Target, signal recognition particle 19 kDa protein from Archaeoglobi archaeon (possibly one domain of it): MSEMIVYPAYIDATLKKSEGRYIAKRHAVPDPTVEEMMRAAENLGILIEVEREKAYPRQWWKKGRLRVKKTKSKGVVLREIAEEIRKMRAQRS
Starting binder, a 90-residue minibinder: HHHEEELLLDLLDEEELGPDFFDEEDYKGFGMTLEEMKSLIRRARRLKRRGYSDSQIERIMIREIRRRFPHMSDRDVHRLFNMVNMMANQ

Predicted structure:
């Protein structure tokens, strides 16, 4: 089973690529939280584990991370998580 | 079989580095095309797979950038390397 780590920085529209954003800004979301990412990964059926203690390196990793099933390429998985968060945020309004 | 593995890794890099992974500002701000940016990232990833140290990769990539873009300022050469290196390490 293939797995990958997902940091909030990877999908964060407020960060530059040089600061750790992996996907294009147009696909990213501003200020994603670990809780939103966890719920999105659950809704997509790919969540394995949430590692909240890993949230405090002094670099771009300070908001925790997820371990998810790598069901598709890294960029596709990340874009799907970001899109699910956008949908979830839109439903709250 | 070794050359087939590298071709597969290169094909995976090509698919992942498609237009959905870049904003135009990522490469146009340096005066380059998307394909030129992808080429630099693939080169850096290849060096990492071959076991080069971080300092070796920096020297090789800075030289390559200066060769490809001889009119780029020293500041922009280093900014470009830093971005390429970040993308290669993800």
């Amino acid at each position: 089973m293939s797995e990958m780590i997902v940091y909030p920085a990877y999908i964060d529209a407020t960060l530059k690529k040089s600061e750790g954003r992996y996907i294009a800004k147009r696909h990213a979301v501003p200020d994603p939280t670990v809780e939103e990412m966890m719920r999105a990964a659950e809704n997509l059926g790919i969540l394995i584990e949430v590692e909240r203690e890993k949230a405090y390196p002094r670099q771009w990793w300070k908001k925790g991370r997820l371990r998810v099933k790598k069901t598709k390429s890294k960029g596709v998985v990340l874009r799907e998580i970001a899109e699910e968060i956008r949908k979830m945020r839109a439903q709250r309004s | 079989h070794h050359h087939e593995e590298e071709l597969l890794l290169d094909l995976l890099d090509e698919e992942e580095l498609g237009p959905d992974f870049f904003d135009e500002e990522d490469y146009k701000g340096f005066g380059m095309t998307l394909e030129e940016m992808k080429s630099l990232i693939r080169r850096a990833r290849r060096l990492k797979r071959r076991g080069y140290s971080d300092s070796q990769i920096e020297r090789i990539m800075i030289r390559e950038i200066r060769r490809r873009f001889p009119h780029m300022s020293d500041r922009d050469v280093h900014r470009l390397f830093n971005m390429v290196n970040m993308m290669a390490n993800q």

The target is an RNA-binding protein of the signal recognition particle, and the site considered here was strongly basic. Its helices contributed Tyr10, Lys17, Ser18, Lys25, Arg26, His27, Lys74, Gly75, Val76 and Arg79; its loops contributed Lys16, Gly20, Arg21, Tyr22, Ile23, Ala24, Tyr56, Arg58, Lys70 and Ser73. Structures and binding outcomes alike were computed, not measured, so however plausible they seem, they remain predictions. The starting binder could not be placed on the target with confidence. Each trial below was built on the best design so far, the incumbent, and compared with it.

The first trial made the replacement F21W, in a binder loop. Computationally, the binder carrying F21W bound favorably compared with the incumbent, the starting design. Phe21 had no reliable placement, so there were no old contacts to compare. Trp21 was modelled packing on the target's Gly75, Val76 and Arg79, while its backbone hydrogen-bonded to Lys17. The larger aromatic surface probably helped. F21W was carried forward.

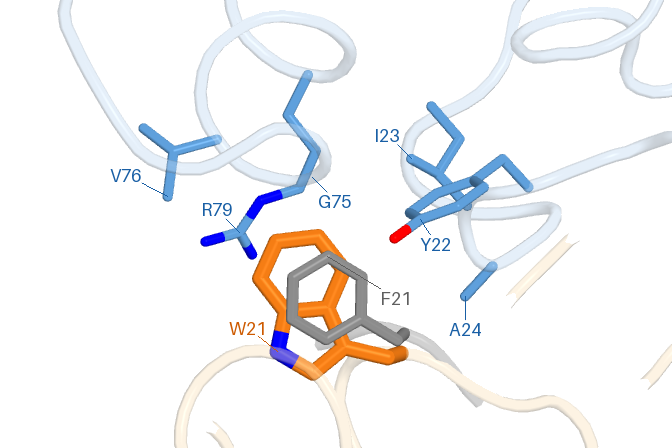
Close-up of F21W, with the old side chain in gray, the new one in orange and target residues Tyr22, Ile23, Ala24, Gly75, Val76 and Arg79 in blue. Each close-up shows one of several predicted models, with close polar atoms joined by dashes; the text goes by what most predictions agree on, which may be fewer bonds.

The next trial took E16A, in the binder's first helix. Binding of the binder after E16A was predicted to be worse than that of the incumbent. The Glu16 side chain had hydrogen-bonded to the target's Ser73 and packed against it; Ala16 made no lasting contact. Binder Asp23 also lost its packing on Ala24. The likely reason is that alanine has no polar group to offer Ser73. The incumbent stayed.

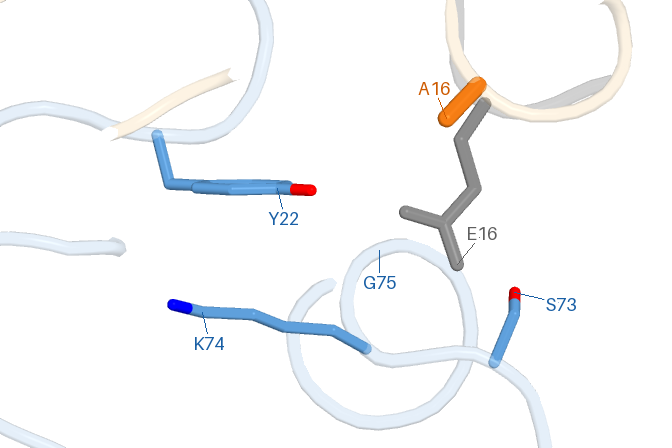
Close-up of E16A, with target residues Tyr22, Ser73, Lys74 and Gly75.

R45Q came next, in the binder's third helix. With R45Q introduced, the predicted verdict for binding was impairment. Arg45 had only grazed the target's Tyr22, and the model gave no trustworthy position for Gln45. So slight a contact does not explain the result, and the incumbent was kept.

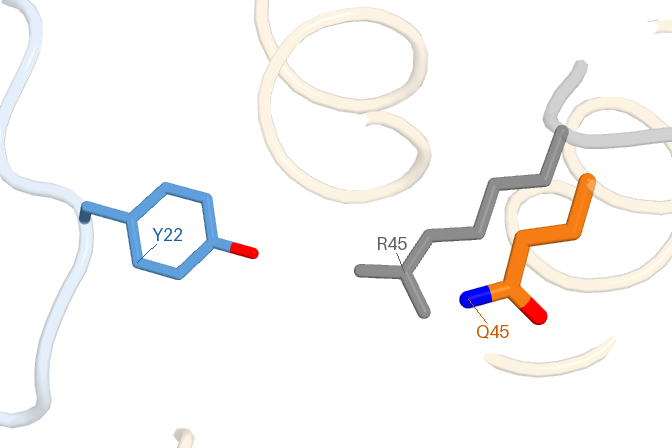
Close-up of R45Q, with target residue Tyr22.

The following trial joined two replacements, M83F+N89I, in the fifth helix and the loop after it. The thing to know about M83F+N89I is that the pair was predicted to weaken the interaction with the target, and by a large margin. Met83 had packed on the target's Lys17 and Ser18, and the backbone of Asn89 had hydrogen-bonded to Lys74. Neither new residue could be placed confidently. Flexible methionine may have suited the Lys17 surface better than rigid phenylalanine, but the pair was not separated. Neither change was kept.

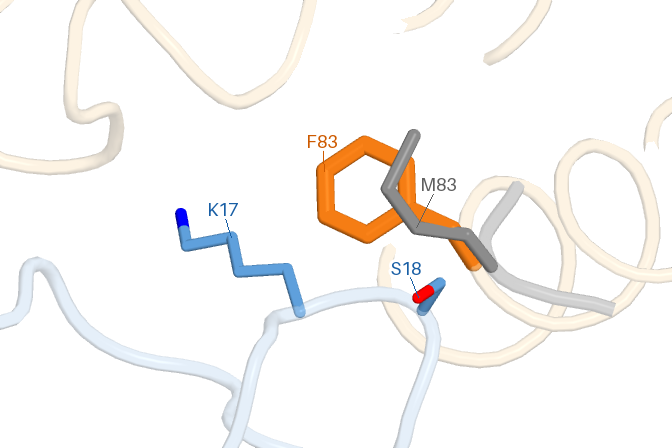
Close-up of M83F, with target residues Lys17 and Ser18.

Here F30M, in the second helix, was examined. Binding to the target was predicted to be greatly diminished by it. Phe30 had made only a marginal contact with the target's Ser18, and Met30 had no dependable pose. The contacts do not account for so large a loss; an effect within the binder itself is possible but was not shown. Phe30 was retained.

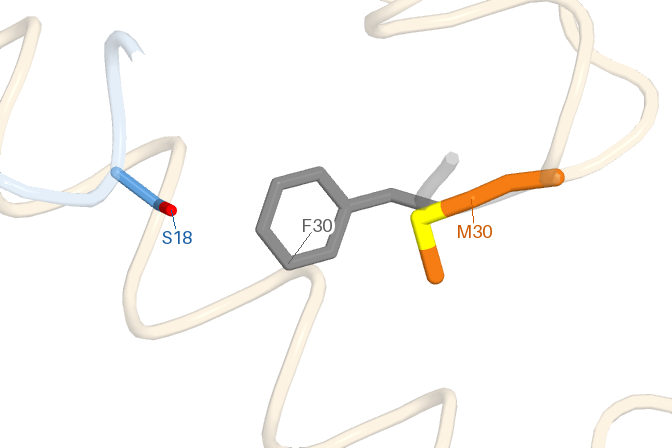
Close-up of F30M, with target residue Ser18.

The next trial combined E25D in the second helix with M86F in the fifth. Computationally, the binder carrying E25D+M86F bound unfavorably compared with the incumbent. Glu25 had formed salt bridges with the target's Arg21 and Lys25, while Met86 had packed on Tyr10, Gly20 and Tyr22. The replacements could not be positioned reliably. Aspartate keeps the negative charge but is shorter, which may have cost it reach; how much either change mattered is unknown. Both were dropped.

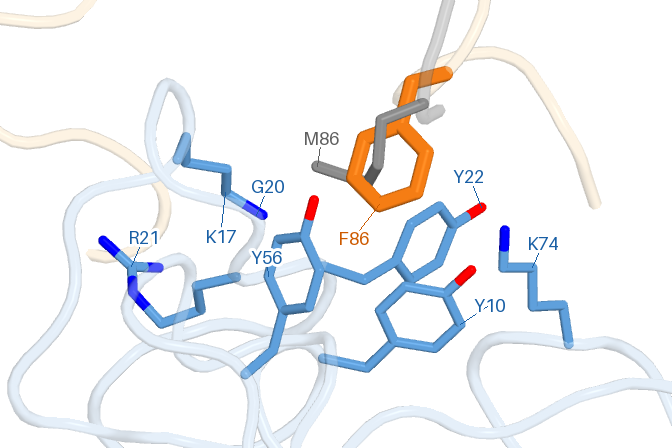
Close-up of M86F, with target residues Tyr10, Lys17, Gly20, Arg21, Tyr22, Tyr56 and Lys74.

E16A returned in the next trial, now with R79A in the binder's fifth helix. Binding of the binder after E16A+R79A was predicted to be worse than that of the incumbent. Glu16 again gave up its hydrogen bond to, and packing on, the target's Ser73. The binder's Arg79 had sat near the target's Lys16, a pairing of like charges, and Ala79 removed it without making a steady contact of its own. Any relief from that repulsion was evidently not enough to lift the pair above the incumbent, which remained in place.

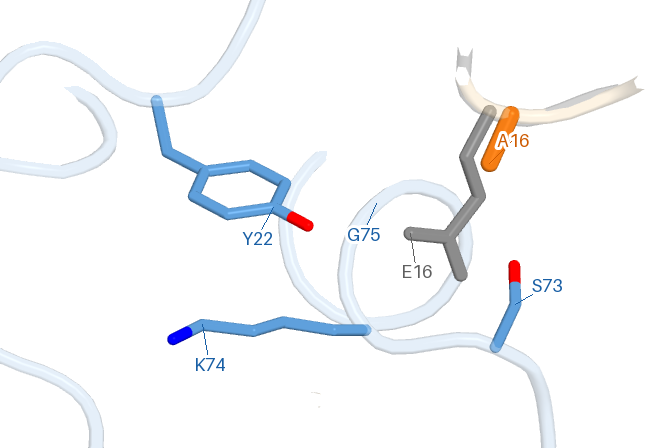
Close-up of E16A, with target residues Tyr22, Ser73, Lys74 and Gly75.

Next came E16T+M87W, in the first and fifth helices. With both introduced, the predicted verdict for binding was marked impairment. Glu16 had held the target's Ser73 as before, and Met87 had packed on Lys17 and Tyr22. Neither Thr16 nor Trp87 settled into a confident position. Threonine is polar but uncharged, and tryptophan is much bulkier than methionine; either difference could have hurt, and the trial could not say which. The incumbent stood.

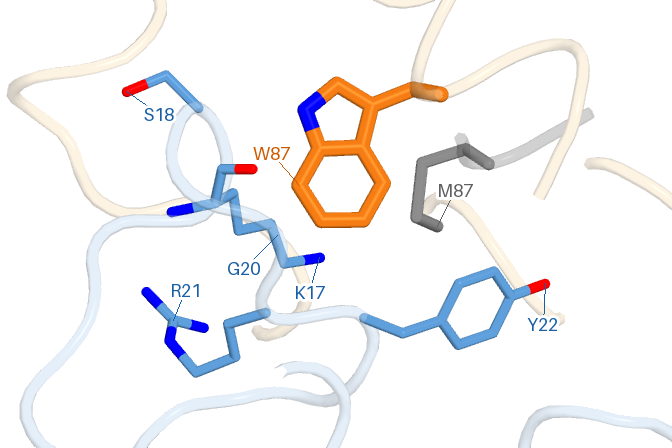
Close-up of M87W, with target residues Lys17, Ser18, Gly20, Arg21 and Tyr22.

The trial after that paired E16P in the first helix with D26F in the second. The thing to know about E16P+D26F is that the two together were predicted to weaken the interaction with the target severely. Glu16 had contacted the target's Ser73; Asp26 had packed on Lys17 and formed a salt bridge with Arg21. No believable pose emerged for either new residue. Both replacements removed a negative charge facing a basic surface, a probable cost, and proline also tends to disturb helices. Neither was adopted.

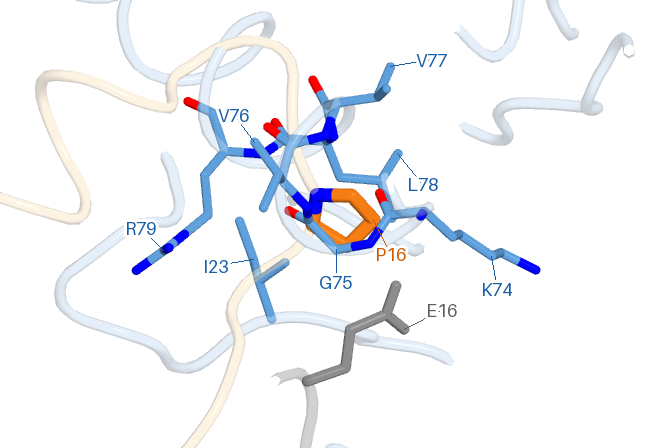
Close-up of E16P, laid onto the earlier design's pose, with target residues Ile23, Lys74, Gly75, Val76, Val77, Leu78 and Arg79.

Here D26Q was examined alone. Binding to the target was predicted to be greatly diminished by it. The incumbent's Asp26 had packed on the target's Lys17 and paired its charge with Arg21; the placement of Gln26 was too uncertain to read contacts from. Glutamine is polar but neutral, so the loss of charge is the likeliest explanation. Asp26 stayed.

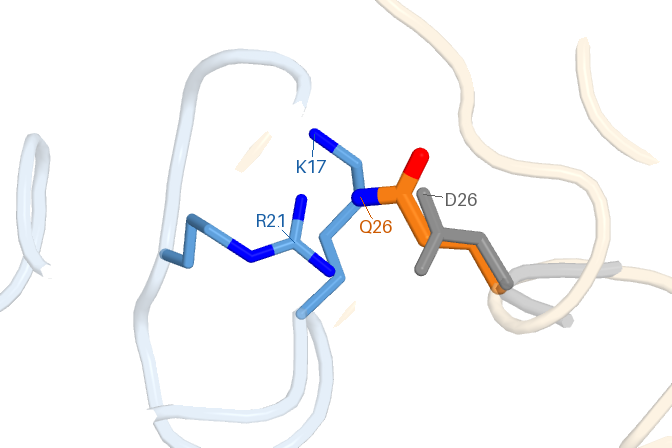
Close-up of D26Q, laid onto the earlier design's pose, with target residues Lys17 and Arg21.

The same position was tested again with D26W. Computationally, the binder carrying D26W bound far less favorably than the incumbent. What was replaced was again the packing on the target's Lys17 and the salt bridge with Arg21, and Trp26 had no confident placement. A large aromatic surface apparently could not stand in for a negative charge beside Arg21. The incumbent was unchanged.

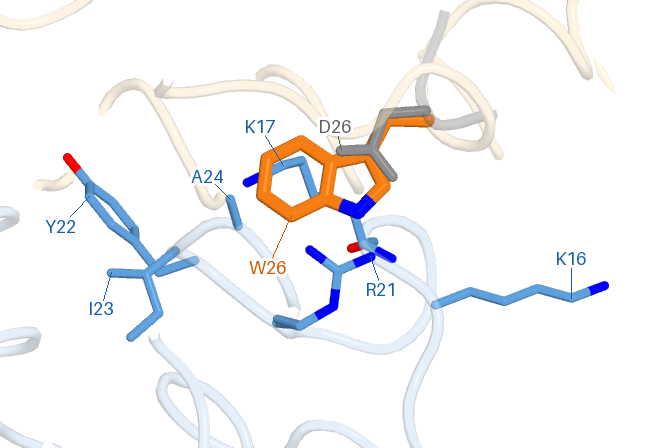
Close-up of D26W, laid onto the earlier design's pose, with target residues Lys16, Lys17, Arg21, Tyr22, Ile23 and Ala24.

The next trial made two charge reversals, E16K+E25K, in the first and second helices. Binding of the binder after E16K+E25K was predicted to be much worse than that of the incumbent. Glu16 had contacted the target's Ser73, and Glu25 had bridged to Arg21 and Lys25. Neither lysine was placed with confidence. Adding positive charge opposite a basic surface probably caused repulsion, though the shares of the two changes were not resolved. Both glutamates were kept.

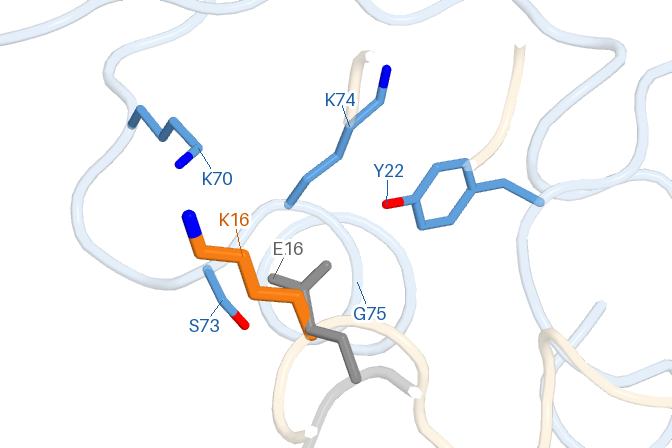
Close-up of E16K, laid onto the earlier design's pose, with target residues Tyr22, Lys70, Ser73, Lys74 and Gly75.

Attention then returned to the loop with D20E+W21S, the second of which removed the tryptophan carried forward earlier. With both introduced, the predicted verdict for binding was improvement. Asp20 had made a salt bridge and a backbone hydrogen bond to the target's Arg26. Glu20 kept the salt bridge, hydrogen-bonded to His27, packed on Arg79 and made a backbone-to-backbone hydrogen bond with Ala24. Ser21 kept the backbone hydrogen bond to Lys17 but lost tryptophan's packing on Gly75, Val76 and Arg79. Elsewhere, Pro19 and Asp23 gained contacts with Arg26, while Glu16 lost its hydrogen bond to Ser73 and Glu25 its salt bridge with Arg21. Glutamate's longer acidic side chain may have made up for the lost aromatic surface, but the two changes were never separated. Both were carried forward.

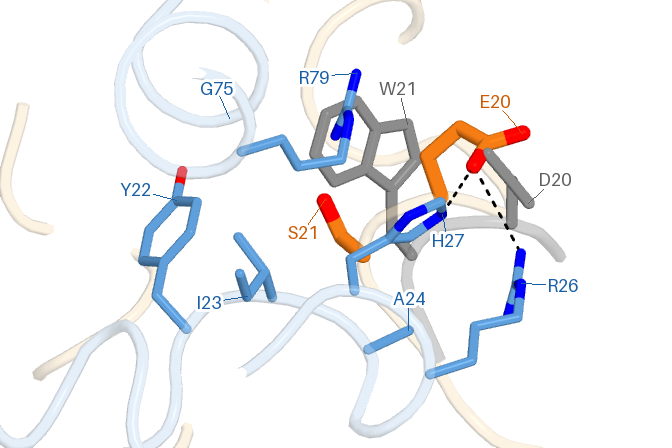
Close-up of W21S and D20E, with target residues Tyr22, Ile23, Ala24, Arg26, His27, Gly75 and Arg79.

On this new incumbent, the next trial tried E16D+Q90S, in the first helix and at the binder's last residue. The thing to know about E16D+Q90S is that the pair was predicted to strengthen the interaction with the target by a large margin. The Glu16 side chain had hydrogen-bonded to the backbone of the target's Lys74. That of Asp16 bonded to the backbones of both Lys74 and Gly75, and also to Tyr22 and Ser73, while packing on Tyr22. Gln90 had only brushed Met4, Lys70 and Lys74; Ser90 made a backbone hydrogen bond to Lys74. The shorter acid seemingly fitted this polar pocket better, though serine may have contributed. Both were carried forward.

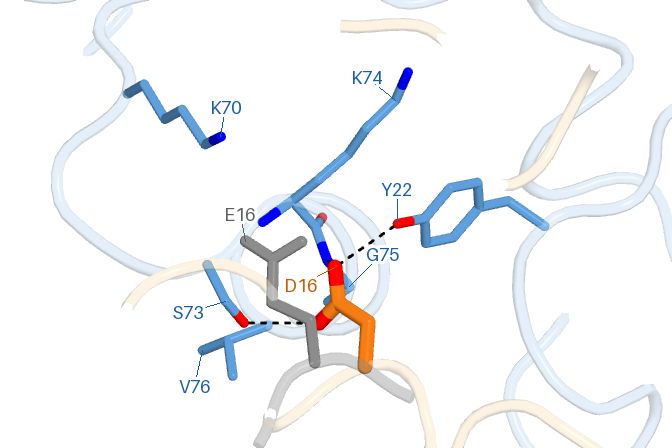
Close-up of E16D, with target residues Tyr22, Lys70, Ser73, Lys74, Gly75 and Val76.

Here D16E+R79N was examined, restoring glutamate in the first helix and changing the fifth. Binding to the target was predicted to be diminished by it. Asp16's hydrogen bonds to Tyr22, Ser73, Lys74 and Gly75 gave way to simple packing of Glu16 on Ser73. The binder's Arg79 had lain near the like-charged Lys16 of the target; Asn79 packed on Ser18 instead. Glu20 also lost its backbone hydrogen bond with Ala24. The lost polar contacts at position 16 are the likelier cause, but the pair leaves room for doubt. The incumbent stayed.

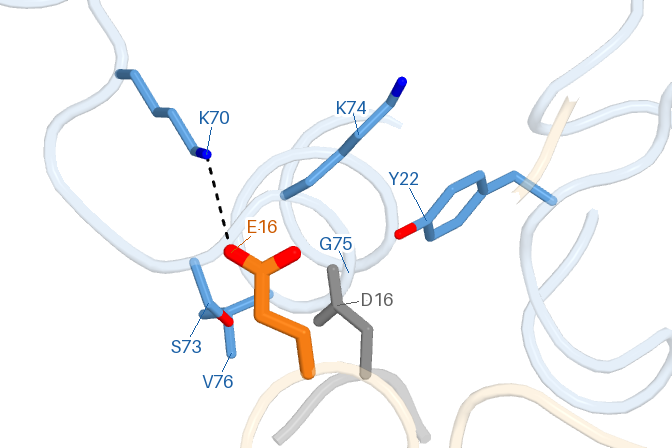
Close-up of D16E, with target residues Tyr22, Lys70, Ser73, Lys74, Gly75 and Val76.

The next trial was E15Y, beside Asp16 in the first helix. Computationally, the binder carrying E15Y bound unfavorably compared with the incumbent. Glu15 had made only faint contact with the target's Ser73 and Val76, and Tyr15 did no more, though Asp16 gained packing on Ser73. The contacts do not explain the decline; losing a negative charge near a basic surface may have mattered. Glu15 was kept.

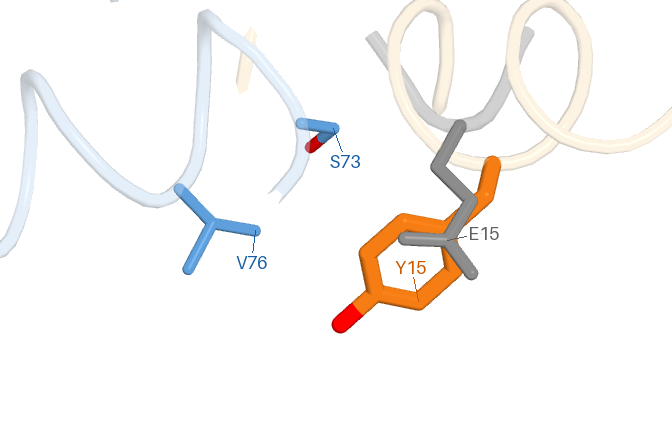
Close-up of E15Y, with target residues Ser73 and Val76.

The trial that followed was R79Q+M86D, both in the fifth helix. Binding of the binder after R79Q+M86D was predicted to be much worse than that of the incumbent. Arg79 had sat near the target's like-charged Lys16, and Gln79 made no lasting contact. Met86 had packed on Tyr10, Gly20, Arg21 and Tyr22; Asp86 instead hydrogen-bonded to Tyr56 and formed a salt bridge with Arg58, on which Asn82 now packed. The new polar contacts probably did not repay the lost hydrophobic packing, although R79Q was not tested apart. Neither was adopted.

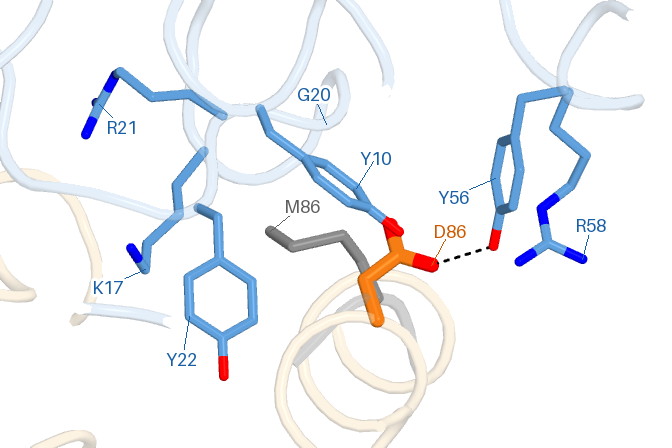
Close-up of M86D, with target residues Tyr10, Lys17, Gly20, Arg21, Tyr22, Tyr56 and Arg58.

That closed the run, and the best design overall was the one carrying D20E+W21S and then E16D+Q90S. It was predicted to bind far better than the starting binder, with a confidently modelled interface. Its sequence: HHHEEELLLDLLDEEDLGPESFDEEDYKGFGMTLEEMKSLIRRARRLKRRGYSDSQIERIMIREIRRRFPHMSDRDVHRLFNMVNMMANS

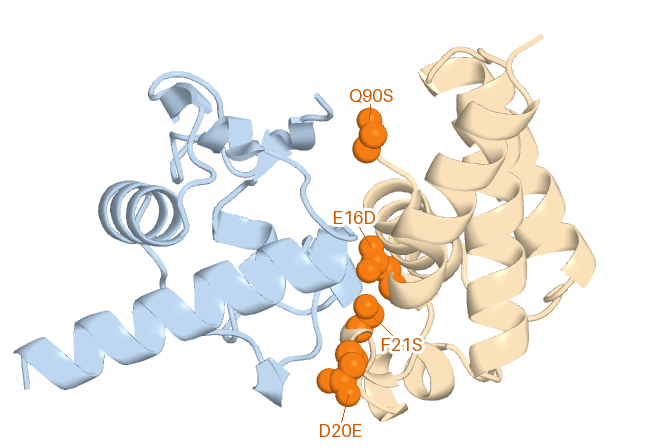
The whole final complex, with the target in pale blue, the binder in pale orange and the side chains that differ from the start as orange spheres.

Taken together, the predictions favored a binder that met this basic surface with well-placed acids and a few flexible hydrophobic side chains. Position 16 called for a short acid: aspartate reached Tyr22, Ser73, Lys74 and Gly75, and alanine alone was unfavorable. Threonine, proline and lysine also failed there, but only alongside other changes. Position 26 gave the clearest lesson: aspartate served Lys17 and Arg21, while glutamine and tryptophan, each tested alone, were both strongly unfavorable.

In the loop, glutamate at 20 engaged Arg26, His27 and Arg79, and position 21 tolerated serine in that setting, even though tryptophan had helped earlier. Asp13, paired with Lys70, and Asp23, paired with Arg21, completed the acidic face but were never varied. Glutamate at 25 faced Lys25, and its replacements fared poorly only in combinations.

On the fifth helix, Met83, Met86 and Met87 packed over Lys17 and the tyrosines at 10 and 22. The predictions favored keeping them over the aromatic or acidic substitutes tried, with the caution that every such test included a second change. The backbones of Asn89 and Ser90 added hydrogen bonds to Lys74. The binder's Arg79, close to Lys16, looked like a weak point, yet no replacement there was tested by itself. What the predictions most advised against was giving up negative charge opposite Arg21, or adding positive charge to a surface already rich in it.